Side-chain replacements in a nanobody against a Hexamita inflata EF hand protein

The target was an EF hand domain-containing protein from Hexamita inflata, or possibly one domain of it. The site lay across several helices and their adjoining loops.

Target sequence: MLSTADTITYRYVFNELDYQQKGSLSLQQLQQALQSLDIALNQDQLNRILRTIDRNNDNQIQFNEFCQLLYICNYADPTDPIQVLFFAADENFNGKVDKQELYTLFKKLNITVNTVDVDRLFKKFGQEELTYIQFKELINKLK

Starting nanobody (VHH) sequence: QVQLQESGGGLVQPGGSLRLSCAASGTGAGVFSMGWYRQAPGKERELVASIRRGGRTKYAESVEGRFTISRDNVKNTLYLQMNSLKPEDTAMYYCRDFGSRSWGQGTQVTVSS

Computed backbone of the complex, before any changes:
């Protein structure tokens, strides 16, 4: 879970690397940030995470994308694709995923899903937001 | 400003155990990884273990299986459980908060018969 106060620290790290004040980081600058935070990712792991965030183009990482990426890196095992998807979907950083966040993730990934099955699973859970365990069950059933 | 205060060091016999603590305070403390470094006399400071906010850990080969790093994100406290201590573990142990680039002042661990 990431508070508003925590995002100030994310901004501090971003600004250290965005010394030209472009409002974005190159992939090389992103990798420098990860190393400085003791986050080790191989290239395949990084590419998988980058695929889950909403990038505009040109290998440039905006601050909101940087926040999402580091949130994923803080909480997800990079070898577990379902964990990466869960934290990628959690755009308000509260440790849960609502239906809108879920559909936004699927749209970013160009994944077509049966909305009736999604609605049924949310009704079964009786909650407006999914925990990781519920998210994992939903993803496994939508295969 | 992030401040880090280590405690729990001391003198112990080979094979003994110690538990180090690091209390972190201030805005931005513990947002990212935290870790323990150590520095023996005449040597460079080296990473012993680190732990991400979400709990995933990393260990130096020389301590894996003997040391356990943990953190309490509510208290912003970092721990290092050190078991099966050896004379070569003798060093000043430092707490590191990676996001704020902060260091503690250190706590001495001495393993001697």
């Amino acid at each position: 879970m990431l508070s508003t106060a925590d995002t100030i620290t994310y901004r501090y790290v971003f600004n250290e690397l965005d010394y030209q004040q472009k409002g974005s980081l190159s992939l090389q600058q992103l990798q420098q940030a990860l190393q400085s935070l003791d986050i080790a990712l191989n290239q395949d792991q990084l590419n998988r995470i980058l695929r889950t965030i909403d990038r505009n183009n040109d290998n440039q990482i905006q601050f909101n994308e940087f926040c999402q990426l580091l949130y994923i890196c803080n909480y997800a095992d990079p070898t577990d694709p379902i964990q990466v998807l869960f934290f990628a979907a959690d755009e308000n950083f509260n440790g849960k995923v609502d239906k809108q966040e879920l559909y936004t993730l699927f749209k970013k990934l160009n994944i077509t899903v049966n909305t009736v099955d999604v609605d049924r699973l949310f009704k079964k859970f009786g909650q407006e937001e999914l925990t990781y365990i519920q998210f994992k069950e939903l993803i496994n059933k939508l295969k | 400003q992030v401040q880090l205060q280590e405690s729990g060091g001391g003198l112990v016999q080979p094979g003994g155990s110690l538990r180090l603590s690091c209390a972190a305070s201030g805005t931005g403390a513990g947002v990212f990884s935290m870790g323990w470094y150590r520095q023996a006399p005449g040597k460079e400071r080296e990473l012993v273990a680190s732990i991400r906010r979400g709990g995933r850990t990393k260990y130096a080969e020389s301590v894996e299986g003997r040391f356990t790093i943990s953190r309490d994100n509510v208290k912003n406290t970092l721990y290092l459980q050190m078991n099966s201590l050896k004379p070569e573990d003798t060093a000043m142990y430092y707490c590191r908060d990676f996001g704020s680039r902060s260091w503690g002042q250190g706590t001495q661990v001495t393993v001697s018969s």

Residues are numbered sequentially along each chain, without an antibody scheme. All structures and changes in binding described here were computed, not measured.

At the start, the binder's CDR1 loop lay against target residues including Thr9, Tyr10, Leu37 and Leu70. CDR2 met the target's Asp6, Asp38, Ile39 and the stretch from Cys73 to Asp77, while CDR3 reached its Glu16, Ser36, Leu37 and Asp38. Each replacement was made in the working design, the best so far, which was initially this nanobody.

1. The first design had tyrosine in place of Phe32, a CDR1 residue that rested against target Thr9, Tyr10, Leu37 and Leu70. The prediction placed it far below the working design. No reliable bound arrangement emerged. The added hydroxyl may have been hard to bury in this largely nonpolar patch.

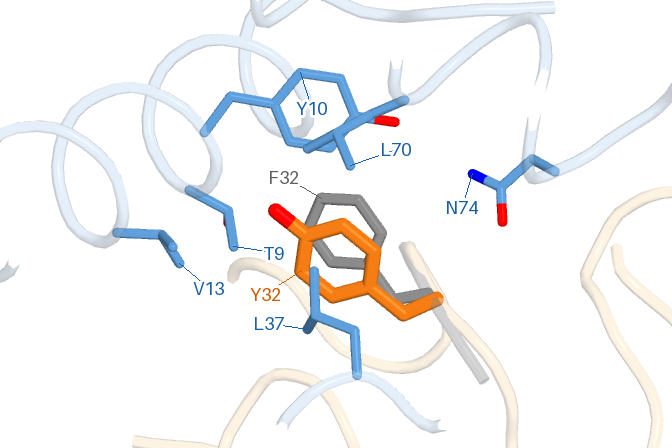
Tyrosine (orange) in place of binder Phe32 (gray), with target residues including Tyr10, Leu37 and Leu70 in blue. The close-ups each come from a single predicted structure, whose polar contacts are dashed; the discussion ignores those that don't recur across predictions.

2. Next came threonine in place of Ser33, which hydrogen-bonded from CDR1 to the backbone of target Leu37. This was expected to tighten binding, and it was carried forward. Threonine kept the bond, although binder Arg53 lost its salt bridge to target Asp6. The contacts did not explain the gain; perhaps the extra methyl group steadied the hydroxyl.

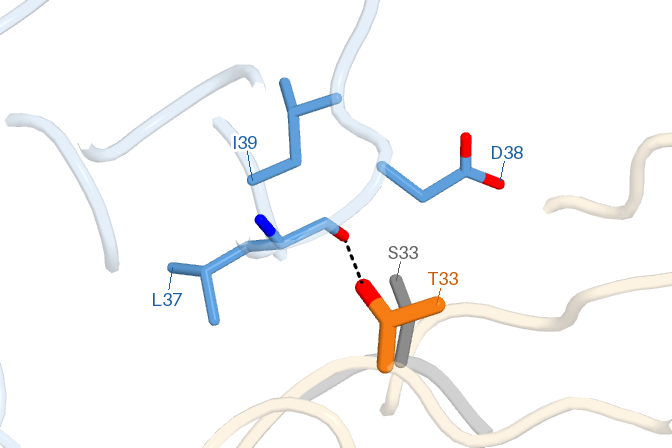
Threonine in place of Ser33, beside target Leu37, Asp38 and Ile39.

3. CDR2 received lysine in place of Arg52, which lay against target Ile39 and hydrogen-bonded to the target backbone at Cys73. The modelled binding was looser than the working design's. Lysine still touched Ile39 but lost the hydrogen bond, suggesting that arginine's longer reach and guanidinium group mattered.

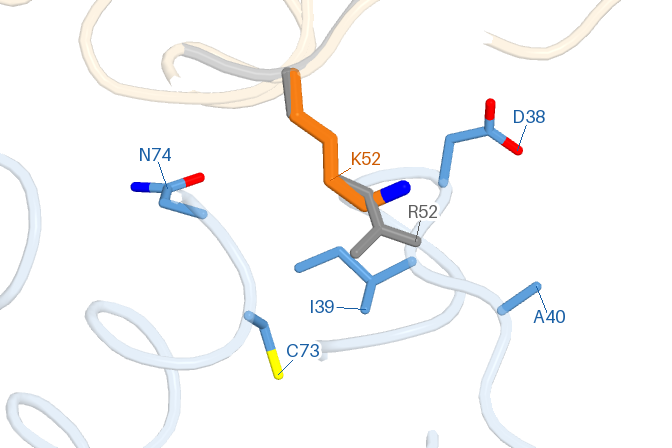
Lysine in place of Arg52, with target Ile39, Cys73 and Asn74.

4. This design carried glutamine in place of Phe98, whose ring in CDR3 covered target Leu37 and Asp38. Given this replacement, the nanobody was predicted to bind far worse. It could not be placed on the target with confidence. A flexible polar amide was probably a poor substitute for a broad hydrophobic ring.

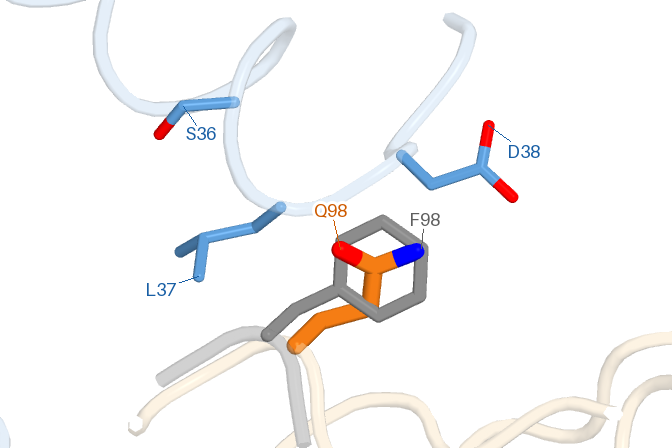
Glutamine in place of Phe98, near target Ser36, Leu37 and Asp38.

5. Methionine went in place of Gly99, a CDR3 residue that only grazed target Thr9, Tyr12, Val13 and Leu37. The computed grip loosened. Methionine settled against target Tyr10, Val13 and Leu37, and binder Val31 gained a backbone hydrogen bond to Tyr10. However, binder Phe32 traded target Thr9 and Tyr10 for Ile39 and Asn74, and binder Thr33 lost its hydrogen bond. The added bulk apparently displaced CDR1.

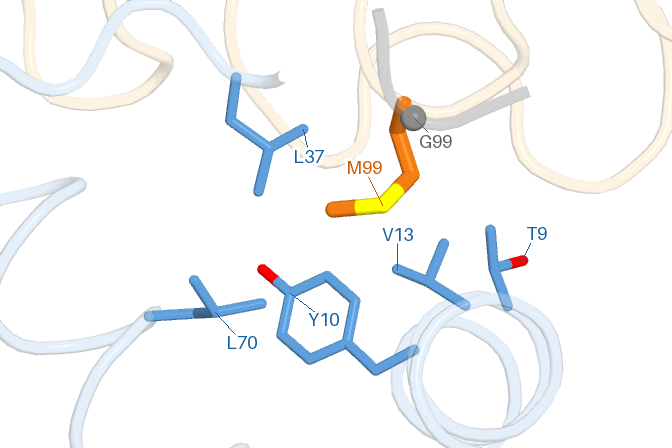
Methionine in place of Gly99, with target Tyr10, Val13 and Leu37.

6. Another design had methionine in place of Arg53, a CDR2 residue that leaned on target Tyr75 and hydrogen-bonded to it. In the calculation it fell far below the working design. Its position on the target was uncertain. Methionine could offer nonpolar contact but probably could not replace arginine's hydrogen bonding.

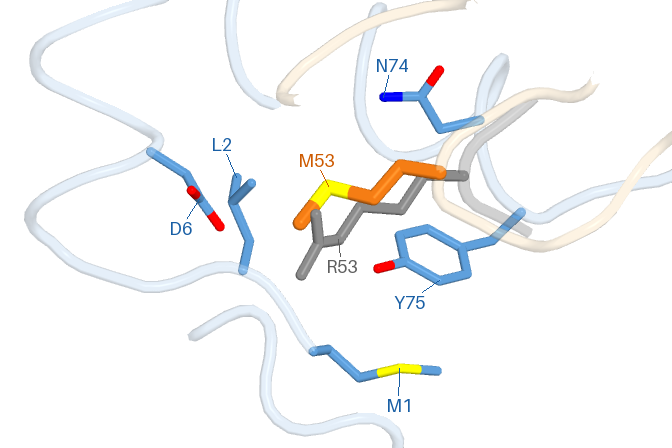
Methionine in place of Arg53, near target Asp6, Asn74 and Tyr75.

7. CDR1 received phenylalanine in place of Gly28, which only brushed target Thr9. Adding the ring was expected to weaken binding. It lay against target Ile8 and Thr9, and binder Arg53 regained its salt bridge to target Asp6. These gains did not explain the result, but the loop may have depended on glycine's backbone freedom.

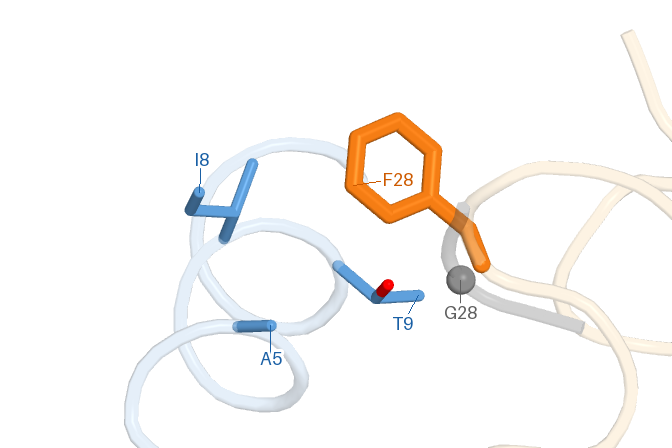
Phenylalanine in place of Gly28, beside target Ala5, Ile8 and Thr9.

8. Tyrosine was tried in place of Arg101, the CDR3 residue that formed a salt bridge with target Glu16. The prediction was for a much looser binder. Tyrosine rested on target Tyr12, and binder Arg56 picked up contact with target Pro78. Neither seemed to make up for the lost charge pairing.

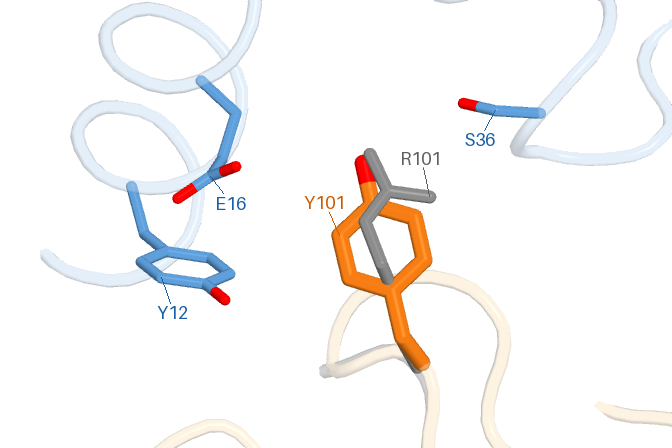
Tyrosine in place of Arg101, with target Tyr12, Glu16 and Ser36.

9. This design put tyrosine in place of Gly99, where CDR3 skimmed target Thr9, Tyr12, Val13 and Leu37. With it, the nanobody was expected to bind far worse. The ring pressed against target Thr9, Val13 and Leu37, and binder Arg53 again paired with target Asp6. Yet binder Phe32 lost touch with Thr9, and binder Thr33 and Ser50 lost their hydrogen bonds to target Leu37 and Asp38. As with methionine, filling this space appeared to disturb neighbouring contacts.

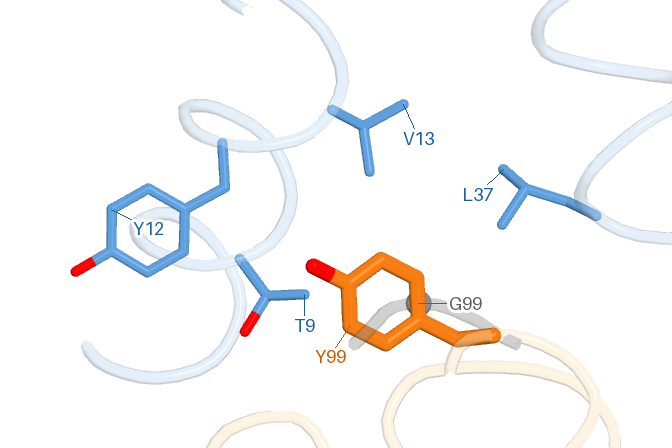
Tyrosine in place of Gly99, near target Thr9, Val13 and Leu37.

10. Valine went in place of Phe98, the CDR3 ring lying over target Leu37 and Asp38. The predicted grip loosened sharply. Valine touched both, and binder Arg53 recovered its bridge to target Asp6, but binder Thr33, Ser50 and Lys58 lost their polar bonds to Leu37 or Asp38. The larger ring may have supported that whole network.

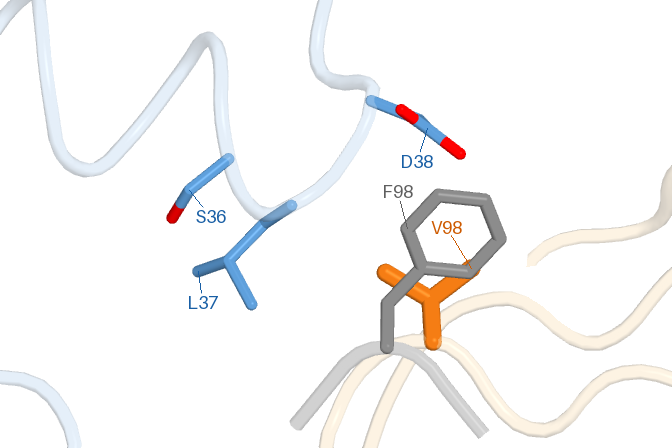
Valine in place of Phe98, beside target Ser36, Leu37 and Asp38.

11. CDR2 received leucine in place of Gly54, whose backbone hydrogen-bonded to that of target Asn74. Modelling put this design far below the working design and gave no dependable complex. Such a close approach of backbones probably left little room for a side chain.

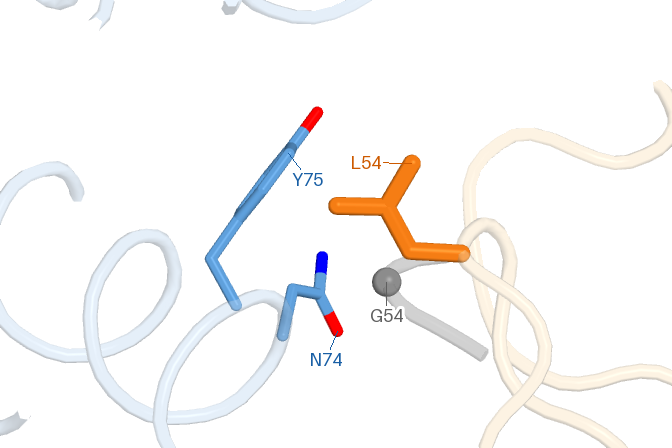
Leucine in place of Gly54, with target Asn74 and Tyr75.

12. Next came glycine in place of Arg101, the CDR3 partner of target Glu16. Removing the side chain was predicted to weaken binding. Glycine made no lasting contact, again pointing to the value of the salt bridge. The penalty was smaller than with tyrosine, so that ring may have carried a cost of its own.

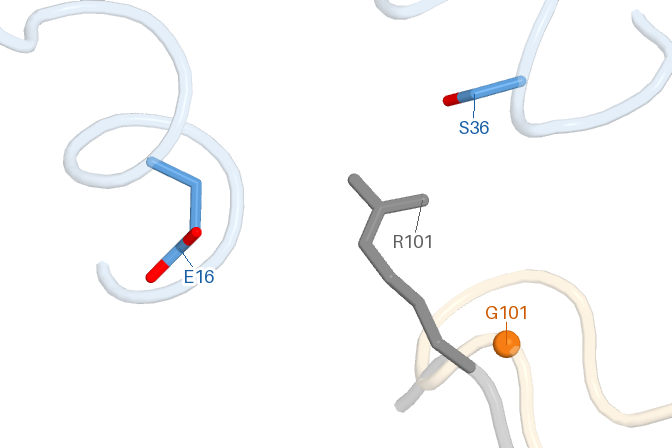
Glycine in place of Arg101, near target Glu16 and Ser36.

13. Lysine was tried in place of Gly28, which scarcely reached target Thr9 from CDR1. The computed result was a far looser binder. Lysine lay against Thr9, which did not account for the drop. Like phenylalanine, it may have restricted the loop, while also bringing a charge that found no partner.

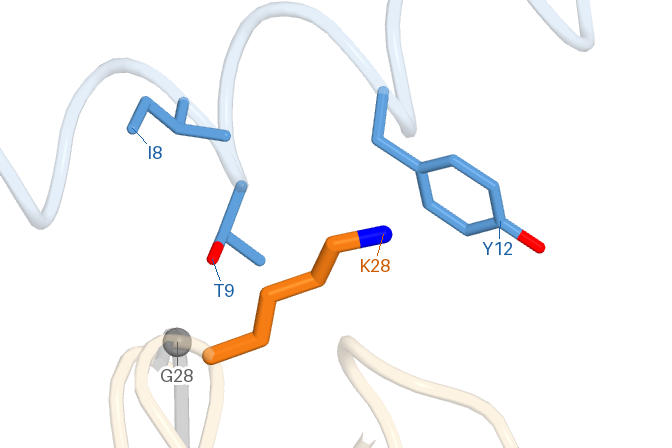
Lysine in place of Gly28, with target Ile8, Thr9 and Tyr12.

14. This design had phenylalanine in place of Arg56, a CDR2 residue that rested on target Asp77 and formed a salt bridge with it. Given the ring, the nanobody was predicted to bind better, and the replacement joined Thr33 in the working design. Phenylalanine stayed against Asp77 without the bridge. The backbone of binder Gly28 gained a hydrogen bond to target Thr9, and binder Phe32 reached target Asn74. Better seating of CDR1 may have outweighed the lost charge pair.

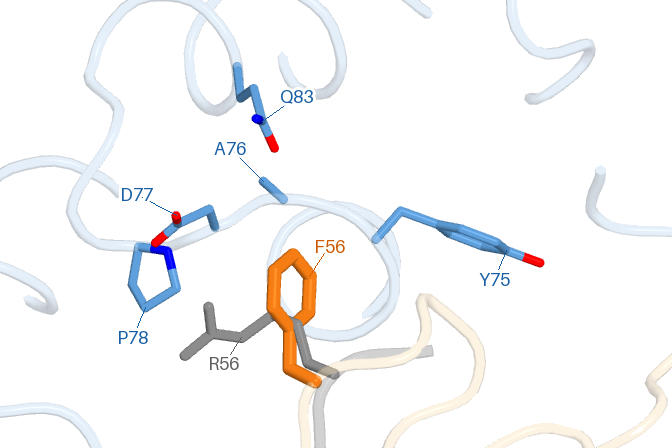
Phenylalanine in place of Arg56, beside target Ala76, Asp77 and Pro78.

15. Glutamate went in place of Thr33, whose hydroxyl linked CDR1 to the backbone of target Leu37. The modelled grip loosened greatly, and no trustworthy bound structure emerged. Unlike serine and threonine, glutamate had no hydroxyl to offer, and its longer, negative side chain may have been repelled by target Asp38.

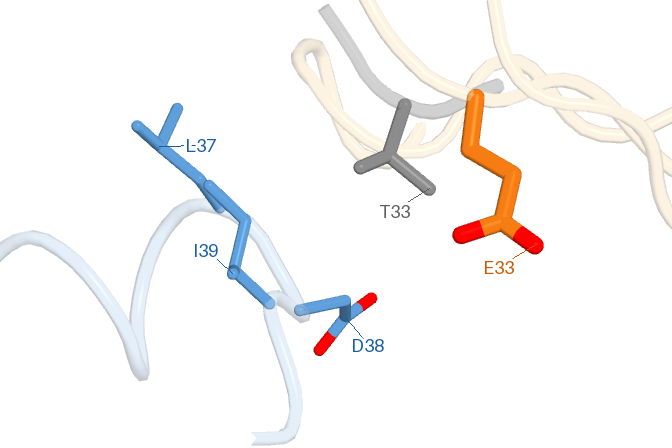
Glutamate in place of Thr33, near target Leu37, Asp38 and Ile39.

16. CDR3 received glutamate in place of Ser100, which lightly touched target Thr9 and Tyr12. The prediction ranked it far below the working design. Glutamate only grazed Thr9, while binder Gly28 and Arg101 lost their hydrogen bonds to target Thr9 and Ser36, respectively. The new negative charge may have drawn Arg101 out of position.

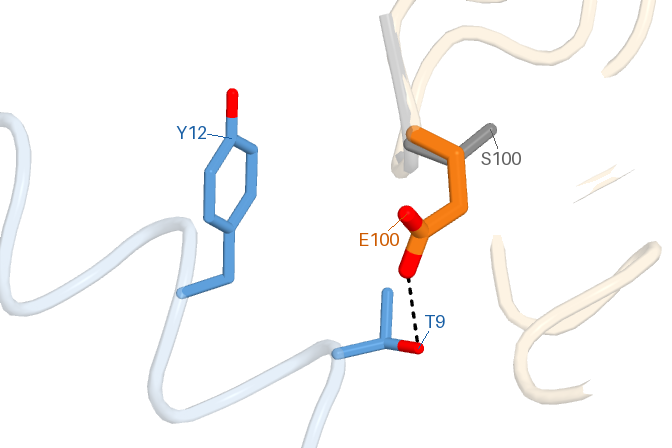
Glutamate in place of Ser100, with target Thr9 and Tyr12.

17. Glycine was tried in place of Arg101 again, now alongside binder Phe56. Here the CDR3 arginine paired with target Glu16, lay on target Tyr12 and hydrogen-bonded to the side chain and backbone of target Ser36. The replacement was expected to weaken binding. Glycine held no stable contact, and binder Gly28 lost its bond to target Thr9. A new contact between binder Phe32 and target Val13 apparently could not compensate.

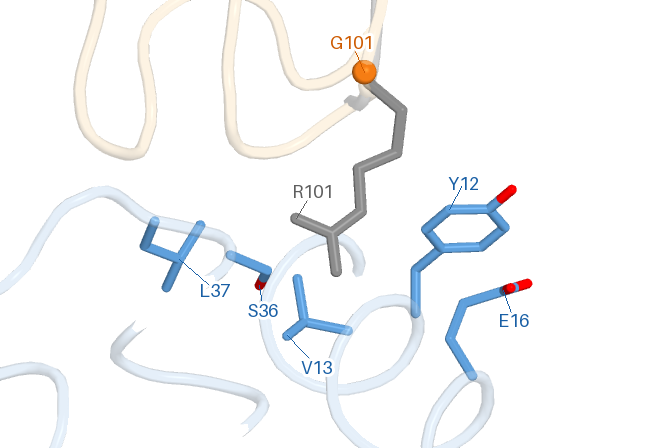
Glycine in place of Arg101, beside target Tyr12, Glu16 and Ser36.

The best overall was design 14, with threonine in place of Ser33 and phenylalanine in place of Arg56. It was predicted to bind far better than the starting nanobody, and its interface was modelled with confidence.

Final sequence: QVQLQESGGGLVQPGGSLRLSCAASGTGAGVFTMGWYRQAPGKERELVASIRRGGFTKYAESVEGRFTISRDNVKNTLYLQMNSLKPEDTAMYYCRDFGSRSWGQGTQVTVSS

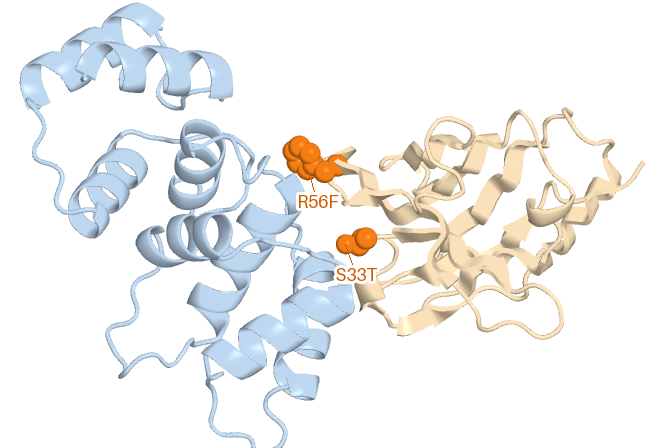
The final complex, with the target pale blue, the binder pale orange, and the binder's Thr33 and Phe56 side chains as orange spheres.

The predictions favored a binder with hydrophobic rings around target Leu37: Phe32, which also met target Tyr10 and Leu70, and Phe98, which also covered target Asp38. Beside them, binder position 33 called for a small hydroxyl side chain, preferably threonine. Arginine was preferred at binder positions 52, 53 and 101, facing the target's Cys73 backbone, Tyr75 and Glu16, respectively. At binder position 56, however, phenylalanine did better than arginine, so not every salt bridge was worth keeping. Binder Val31, Ser50 and Lys58 also made contacts but were never varied.

The predictions also favored keeping glycine at binder positions 28, 54 and 99, and avoiding glutamate at 33 and 100, a hydroxyl on the ring at 32, and a smaller or polar side chain at 98. Bulky replacements for glycine lowered predicted binding even when they added contacts, so a new contact had to be weighed against its effect on the rest of the interface.